The target was a HicB family protein from Eubacteriales, possibly a single domain of the full protein, and the binder was a 118-residue nanobody.

Target sequence: MKYVYPVIFTQTADCVLVDVPVLDIQTEGTDMADAISMARDSIGLKGITLEDQGLEIPKPTKDIKKESNFSSEGDSLVSFVDIDFSDYRRMIDNRTVRKNVTLPSWLNYKAEQANVNFSKILQDGLISYLGLEQHH

Starting nanobody: QVQLQESGGGLVQAGGSLRLSCAGSGRTISGYNMAWFRQAPGKEREFVSSILRLSGATVYRDSVKGRFTIARDNAANAVYLQMNSLKPEDTAVYYCAALDGGQILLYWGQGTQVTVSS

Predicted structure:
């Protein structure tokens, strides 16, 4: 099911600013095409992040409000950006890759005795090392 | 990859000023939208201000507009929050954060305490 969010785009001399009031998203793109892509990606990421936190995704409204954090920065227009959160989630999930790793024999033995989920431990370790706890 | 270290917090009387600093290390912060968040005891962490990586456009929480100013210095690999006309309601731990283009927090620091006495 696709949802359609109103998005305020503000053209400046150097870039296009993006404001999605329903989701409290502020971002930008280098031009209008990039700004639309950044808006869709931001909406998708915000939505699946809220779902993973057990929160409801704010629904779009039919009321289009032309009030932006960036209205003083240039000419603004309101447009619409579509998103299917299920498709977006599948795209993110489908980016899982396989890695071959080598462990010392003694460590592998202990891990197997403890019935460790190797993929989850590796993923959690990488998330922690990279500071990405907000994603999963 | 990016490590963020906040500084500049402290105790200040209402009406006073503080300048918070957020130093980045490991990788430049120029590729990220940067933000400040704050958390008072027993409350959820809330957005304070952000500065976008391409334009330098700034966003402020309504309650701090006109009092707080965010600035980025890419040469120093740092972000600052100038806080003027401080109120007791501004008391919180302030966190610096780096965000991707989807406004998802990728990195953040340990925080710096700001206490505003009446």
């Amino acid at each position: 099911m696709k949802y359609v969010y109103p998005v305020i785009f503000t053209q400046t001399a150097d870039c296009v600013l993006v404001d999605v009031p329903v989701l409290d998203i502020q971002t930008e793109g280098t031009d209008m095409a990039d700004a639309i892509s950044m808006a869709r990606d931001s909406i998708g990421l915000k939505g699946i992040t809220l779902e993973d936190q057990g929160l409801e995704i704010p629904k779009p409204t039919k009321d289009i409000k032309k009030e932006s954090n960036f209205s003083s920065e240039g000419d603004s227009l309101v447009s619409f950006v579509d998103i299917d959160f299920s498709d977006y989630r599948r795209m993110i999930d489908n980016r899982t890759v396989r890695k071959n790793v080598t462990l010392p024999s003694w460590l592998n033995y202990k891990a197997e005795q403890a019935n460790v989920n190797f993929s989850k431990i590796l993923q959690d370790g990488l998330i922690s090392y990279l500071g990405l706890e907000q994603h999963h | 990859q990016v490590q963020l270290q906040e500084s500049g917090g402290g105790l200040v009387q209402a009406g006073g000023s503080l300048r918070l600093s957020c130093a980045g290390s490991g990788r430049t912060i120029s590729g990220y939208n940067m933000a400040w968040f704050r958390q008072a005891p027993g409350k959820e962490r809330e957005f304070v201000s952000s500065i976008l990586r391409l334009s330098g456009a700034t966003v402020y929480r309504d309650s701090v507009k006109g009092r707080f100013t965010i600035a980025r210095d890419n040469a120093a690999n740092a972000v600052y929050l100038q806080m003027n006309s401080l109120k007791p309601e501004d008391t919180a731990v302030y966190y610096c954060a780096a965000l991707d283009g989807g406004q998802i927090l990728l990195y953040w620091g340990q925080g710096t305490q700001v206490t505003v006495s009446s």

Residues are numbered sequentially along each chain, not by an antibody scheme. The target's site centred on a strand bearing Gln26, Thr27 and Glu28, together with Leu17 on another strand, Phe70 in a loop, and Ser42 and Leu45 on a helix. The nanobody's CDR2 lay along the central strand, while CDR3 reached both that strand and the helix. All structures and changes in binding described here were computed, and none was measured in the laboratory. Each mutant was made from the best design so far, the incumbent, and compared with it.

## Mutant 1: Y107S

Binder Tyr107, in CDR3, had no steady contact with the target. Its change to serine was predicted to be inconsequential, and the starting design remained the incumbent. Ser107 found no partner either, although the pose shifted and added packing on target Asn69 and Lys46. The aromatic ring was apparently dispensable.

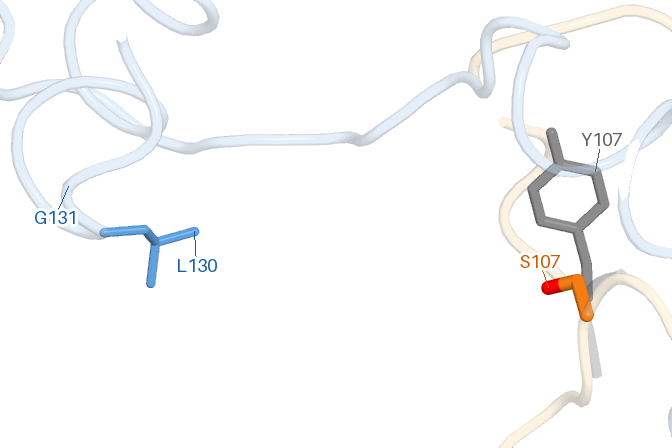
Y107S, with the old side chain in gray, the new one in orange, and target Leu130 and Gly131 in blue. The close-ups each come from a single predicted structure, whose polar contacts are dashed; the description keeps to bonds found in a majority of the models.

## Mutant 2: D100S

Binder Asp100, in CDR3, only grazed target Leu45. D100S was expected to raise affinity, and the mutant became the incumbent. Serine touched Leu45 just as lightly, but the pose moved. Binder Gly102 gained a backbone hydrogen bond to target Ser42, and binder Val59 and Gln103 met target Asn69 and Ile25, respectively. A bond to target Thr27 and packing on Gly29 were lost. Removing a charge beside a hydrophobic residue may have let the loop settle more favorably.

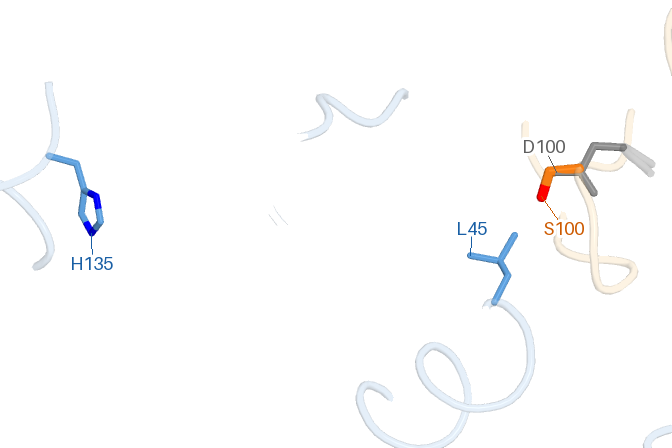
D100S, with target Leu45 and His135.

## Mutant 3: G102P

G102P replaced the CDR3 glycine whose backbone now bonded to target Ser42. Predicted affinity fell sharply. In a shifted pose, proline lay against target Met38 and Asp41, but the Ser42 bond was gone, as was the bond from binder Gln103 to target Gln26. The rigid ring probably excluded a loop shape that glycine allowed.

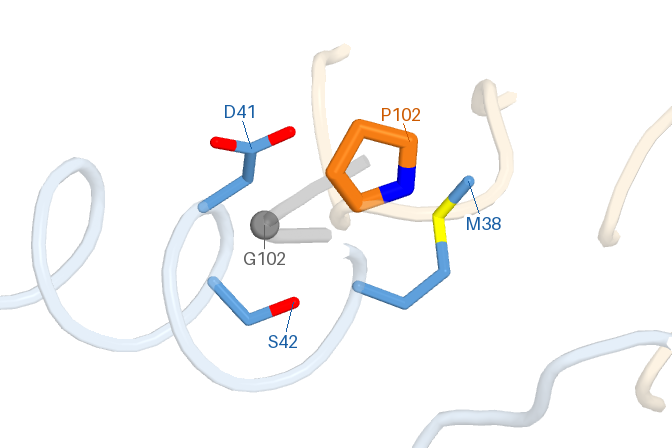
G102P, with the old binder overlaid on the new pose, beside target Met38, Asp41 and Ser42.

## Mutant 4: N33T

Binder Asn33, in CDR1, brushed target Gln26, Thr27 and Glu28. The computed verdict on N33T was strongly detrimental. Threonine held no steady contact, and the binder shifted, losing packing on target Ile25, Lys46 and Asn69. Despite its faint contacts, asparagine may have helped position the neighboring loops.

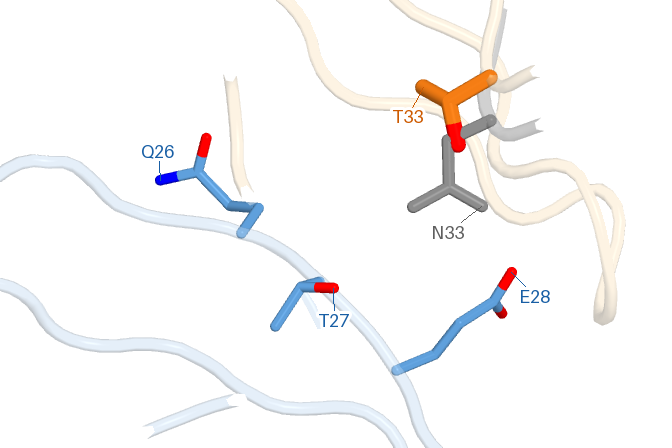
N33T, with target Gln26, Thr27 and Glu28.

## Mutant 5: R53L

Binder Arg53, in CDR2, made a backbone hydrogen bond to target Glu28. R53L was expected to lower affinity greatly. Leucine kept that bond, while target Ser42 merely exchanged binder Gly102 for Gly101 as its partner. These contacts did not explain so large a loss, though a positive charge near the acidic Glu28 may have mattered.

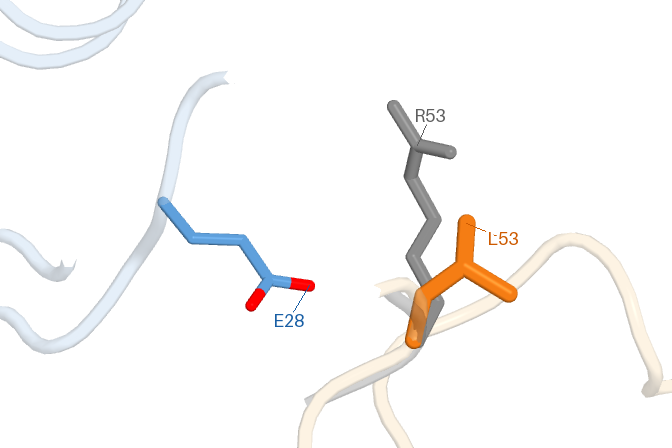
R53L, with target Glu28.

## Mutant 6: L52N

L52N altered a CDR2 leucine that rested against target Thr27, Glu28 and Phe70. Predicted affinity dropped steeply, and the binder could not be placed reliably. Asparagine is close to leucine in size but polar, which suggested that this spot depended on hydrophobic packing.

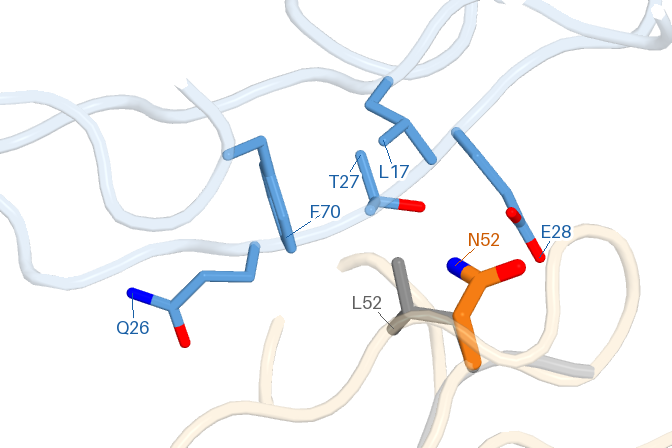
L52N, overlaid on the earlier design's pose, with target Leu17, Gln26, Thr27, Glu28 and Phe70.

## Mutant 7: S55T

Binder Ser55, in CDR2, hydrogen-bonded to target Glu28 through both backbone and side chain. S55T was modelled as detrimental. Threonine preserved both bonds and added contact with target Cys15, so the contacts gave no clear cause. Its extra methyl group may have crowded the turn.

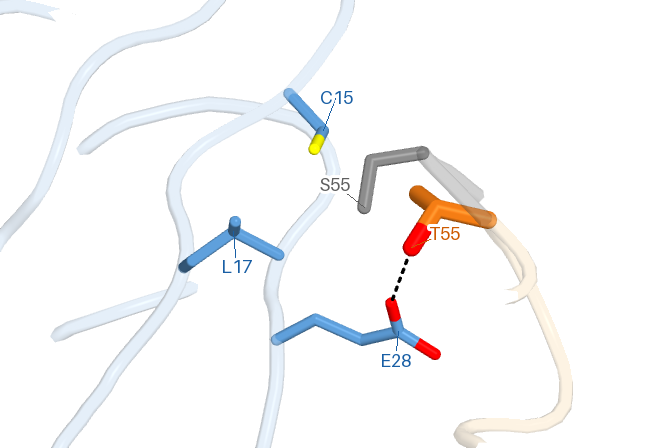
S55T, with target Cys15, Leu17 and Glu28.

## Mutant 8: Q103P

Binder Gln103, in CDR3, lay against target Ile25 and hydrogen-bonded to target Gln26. Q103P was expected to weaken binding severely, and no trustworthy pose emerged. Proline lacks both the side-chain amide and a backbone NH, so it probably removed hydrogen bonding while also constraining the loop.

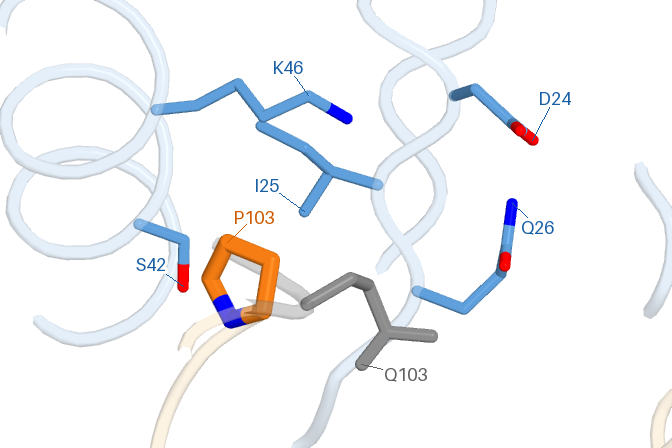
Q103P, with target Asp24, Ile25, Gln26, Ser42 and Lys46.

## Mutant 9: Q103R

Q103R exchanged the same glutamine, the partner of target Ile25 and Gln26, for a longer, charged residue. Predicted affinity went far down. Arginine made no lasting contact, and the shifted binder lost its bond to target Ser42 and its packing on Asn69. Hydrogen-bonding capacity alone seemed insufficient without glutamine's length or neutrality.

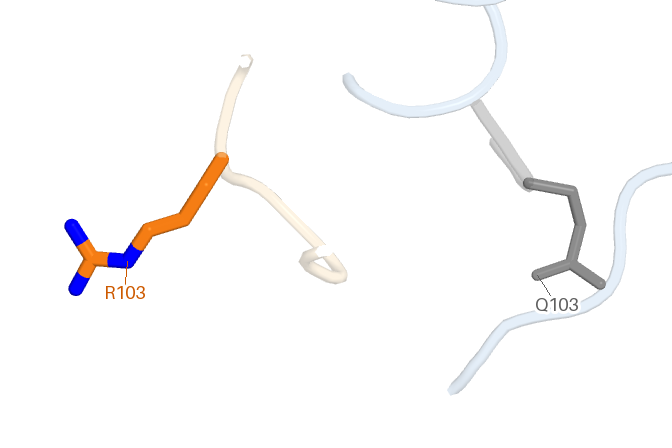
Q103R, with the old binder overlaid on the new pose and no target residue near enough to draw.

## Mutant 10: S55I

S55I removed the CDR2 hydroxyl that bonded to target Glu28. The change was predicted to be highly detrimental. The pose moved, and isoleucine touched target Thr12, Asp14, Cys15 and Leu17 but made neither bond to Glu28. Added packing apparently could not replace those bonds. Together with the milder loss for threonine, this suggested that both small size and the hydroxyl counted.

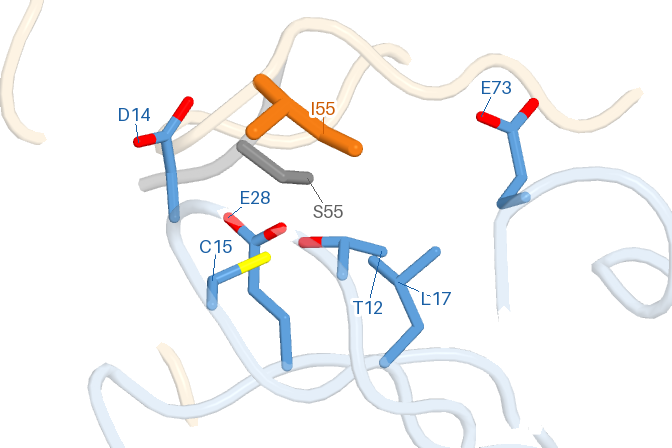
S55I, with target Thr12, Asp14, Cys15, Leu17 and Glu28.

## Mutant 11: S100P

Binder Ser100, in CDR3, had only a glancing contact with target Leu45. S100P was expected to reduce affinity greatly. Proline had no steady partner, and the binder shifted. It gained contacts with target Thr27 and His135, but binder Gly102 and Gln103 lost their bonds to target Ser42 and Gln26. Position 100 again seemed to act through the shape of the loop.

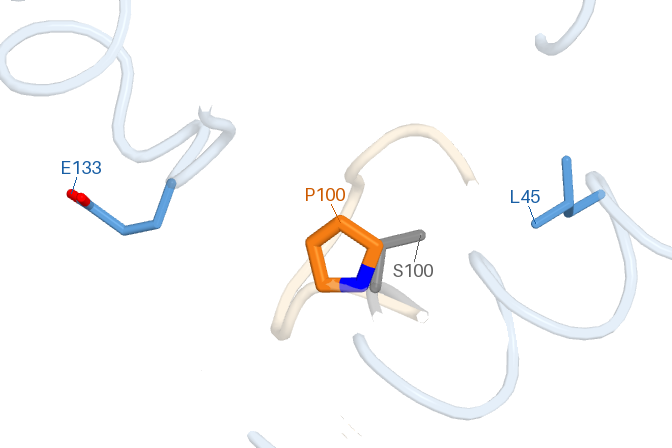
S100P, with target Leu45 and Glu133.

## Mutant 12: L106Y

L106Y enlarged a CDR3 leucine that had touched target His135 at the start but had no steady contact in the incumbent. Predicted affinity declined sharply. Tyrosine made no steady contact either, yet CDR3 lost its bonds to target Ser42 and Gln26 and its packing on Ile25. The bulkier ring may have disturbed the loop from within.

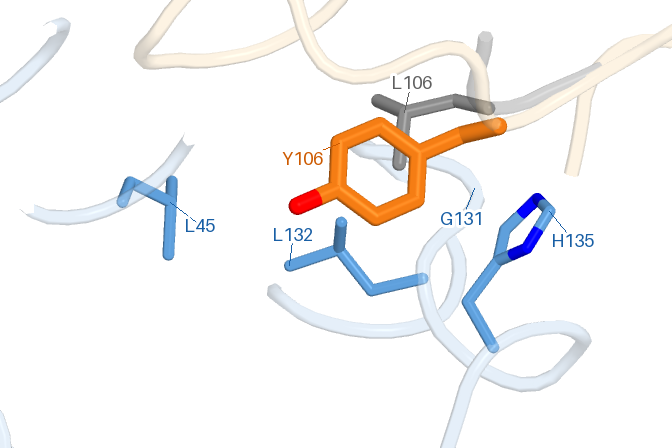
L106Y, with the old binder overlaid on the new pose, beside target Leu45, Gly131, Leu132 and His135.

## Mutant 13: L54K

Binder Leu54, in CDR2, lay against target Glu28 and bonded to it through the backbone. L54K was predicted to be beneficial, and it joined D100S in the incumbent. Lysine kept both contacts. Binder Leu52 traded target Phe70 for Gln26, and the backbone of binder Gly102 now bonded to target Lys46 and no longer to Ser42. Attraction between the new lysine and Glu28 was a plausible reason for the gain, although no salt bridge appeared.

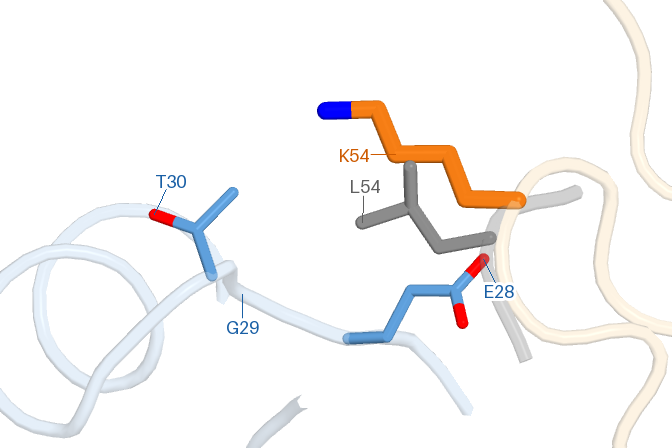
L54K, with target Glu28, Gly29 and Thr30.

## Mutant 14: I104T

Binder Ile104, in CDR3, sat against Lys46 and Thr49 of the target helix. I104T was expected to lower affinity substantially. Threonine merely skimmed target Leu45, and binder Gly102 lost its bond to target Lys46, although binder Gln103 gained one to the backbone of target Gln26. The smaller, polar side chain probably could not hold the loop against the helix.

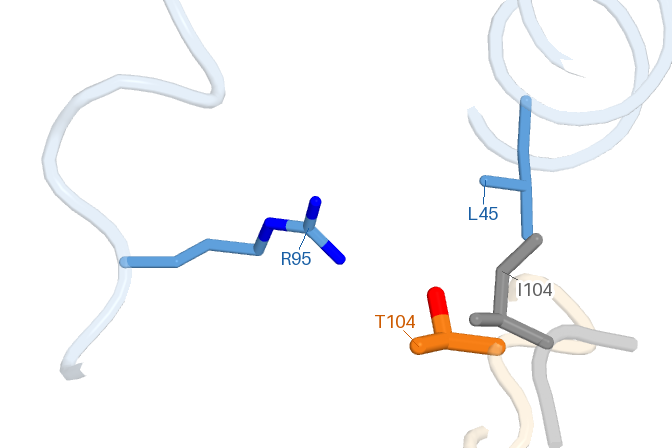
I104T, with the old binder overlaid on the new pose, beside target Leu45 and Arg95.

## Mutant 15: K54E

K54E reversed the charge of the CDR2 lysine that touched and bonded to target Glu28. Predicted affinity plunged, and no dependable pose was found. Repulsion between the two glutamates was the likely cause, consistent with the order at this position: positive first, neutral second, negative last.

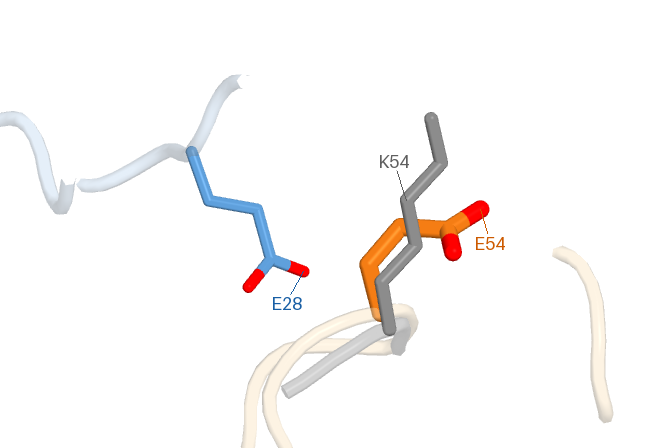
K54E, overlaid on the earlier design's pose, with target Glu28.

## Mutant 16: G102Y

G102Y put a large ring on the CDR3 glycine whose backbone bonded to target Lys46. The computed effect was strongly detrimental. Tyrosine pressed against target Met38, Asp41 and Leu45, and the pose shifted. The Lys46 bond disappeared, and binder Gln103 left target Ile25 and switched its bond to the backbone of Gln26. As with proline, new packing apparently failed to repay the loss of glycine's compactness and flexibility.

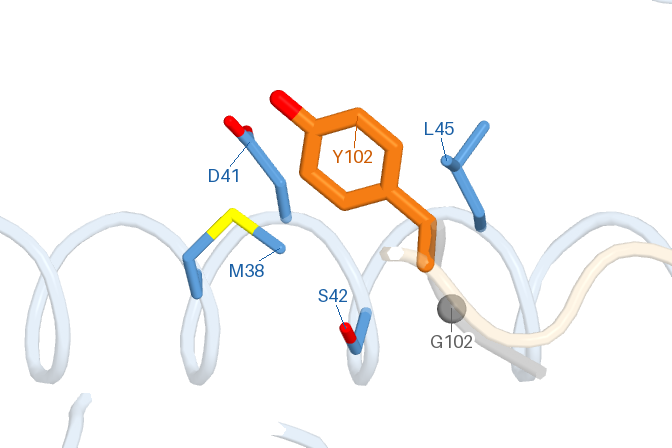
G102Y, with the old binder overlaid on the new pose, beside target Met38, Asp41, Ser42 and Leu45.

## The resulting design

The best design was D100S/L54K. It was predicted to bind far better than the starting nanobody, with moderate confidence in the modelled interface.

Final nanobody: QVQLQESGGGLVQAGGSLRLSCAGSGRTISGYNMAWFRQAPGKEREFVSSILRKSGATVYRDSVKGRFTIARDNAANAVYLQMNSLKPEDTAVYYCAALSGGQILLYWGQGTQVTVSS

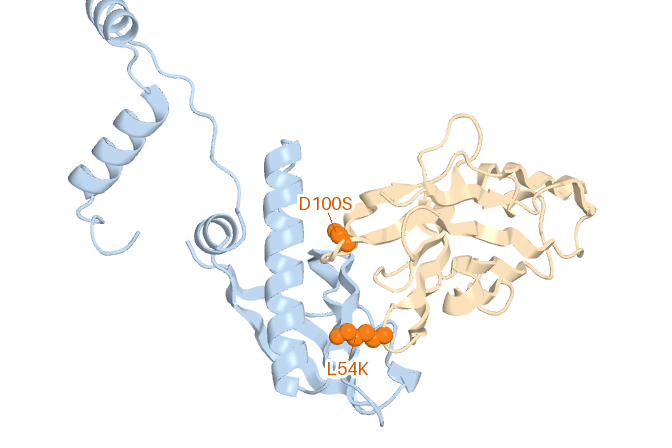
The whole final complex, with the target in pale blue, the binder in pale orange, and the D100S/L54K side chains as orange spheres.

The predictions favored a binder that held the target's strand with CDR2 and bridged strand and helix with CDR3. In CDR2, this meant hydrophobic leucine at 52, positive residues at 53 and 54 near target Glu28, and a small serine at 55 to hydrogen-bond with that glutamate. Binder Ala57 and Val59 covered the patch around target Phe70 but were never varied. In CDR3, the preference was for small, neutral serine at 100, glycine at 102, glutamine at 103 against target Ile25 and Gln26, and hydrophobic isoleucine at 104 against target Lys46 and Thr49.

The predictions disfavored negative charge at binder position 54, polar replacements at 52 and 104, branched side chains at 55, and proline at 100, 102 or 103. They also argued against trading hydrogen bonds for extra packing, and against treating residues with little target contact as free to change: binder Tyr107 tolerated its replacement, but Asn33 and Leu106 did not.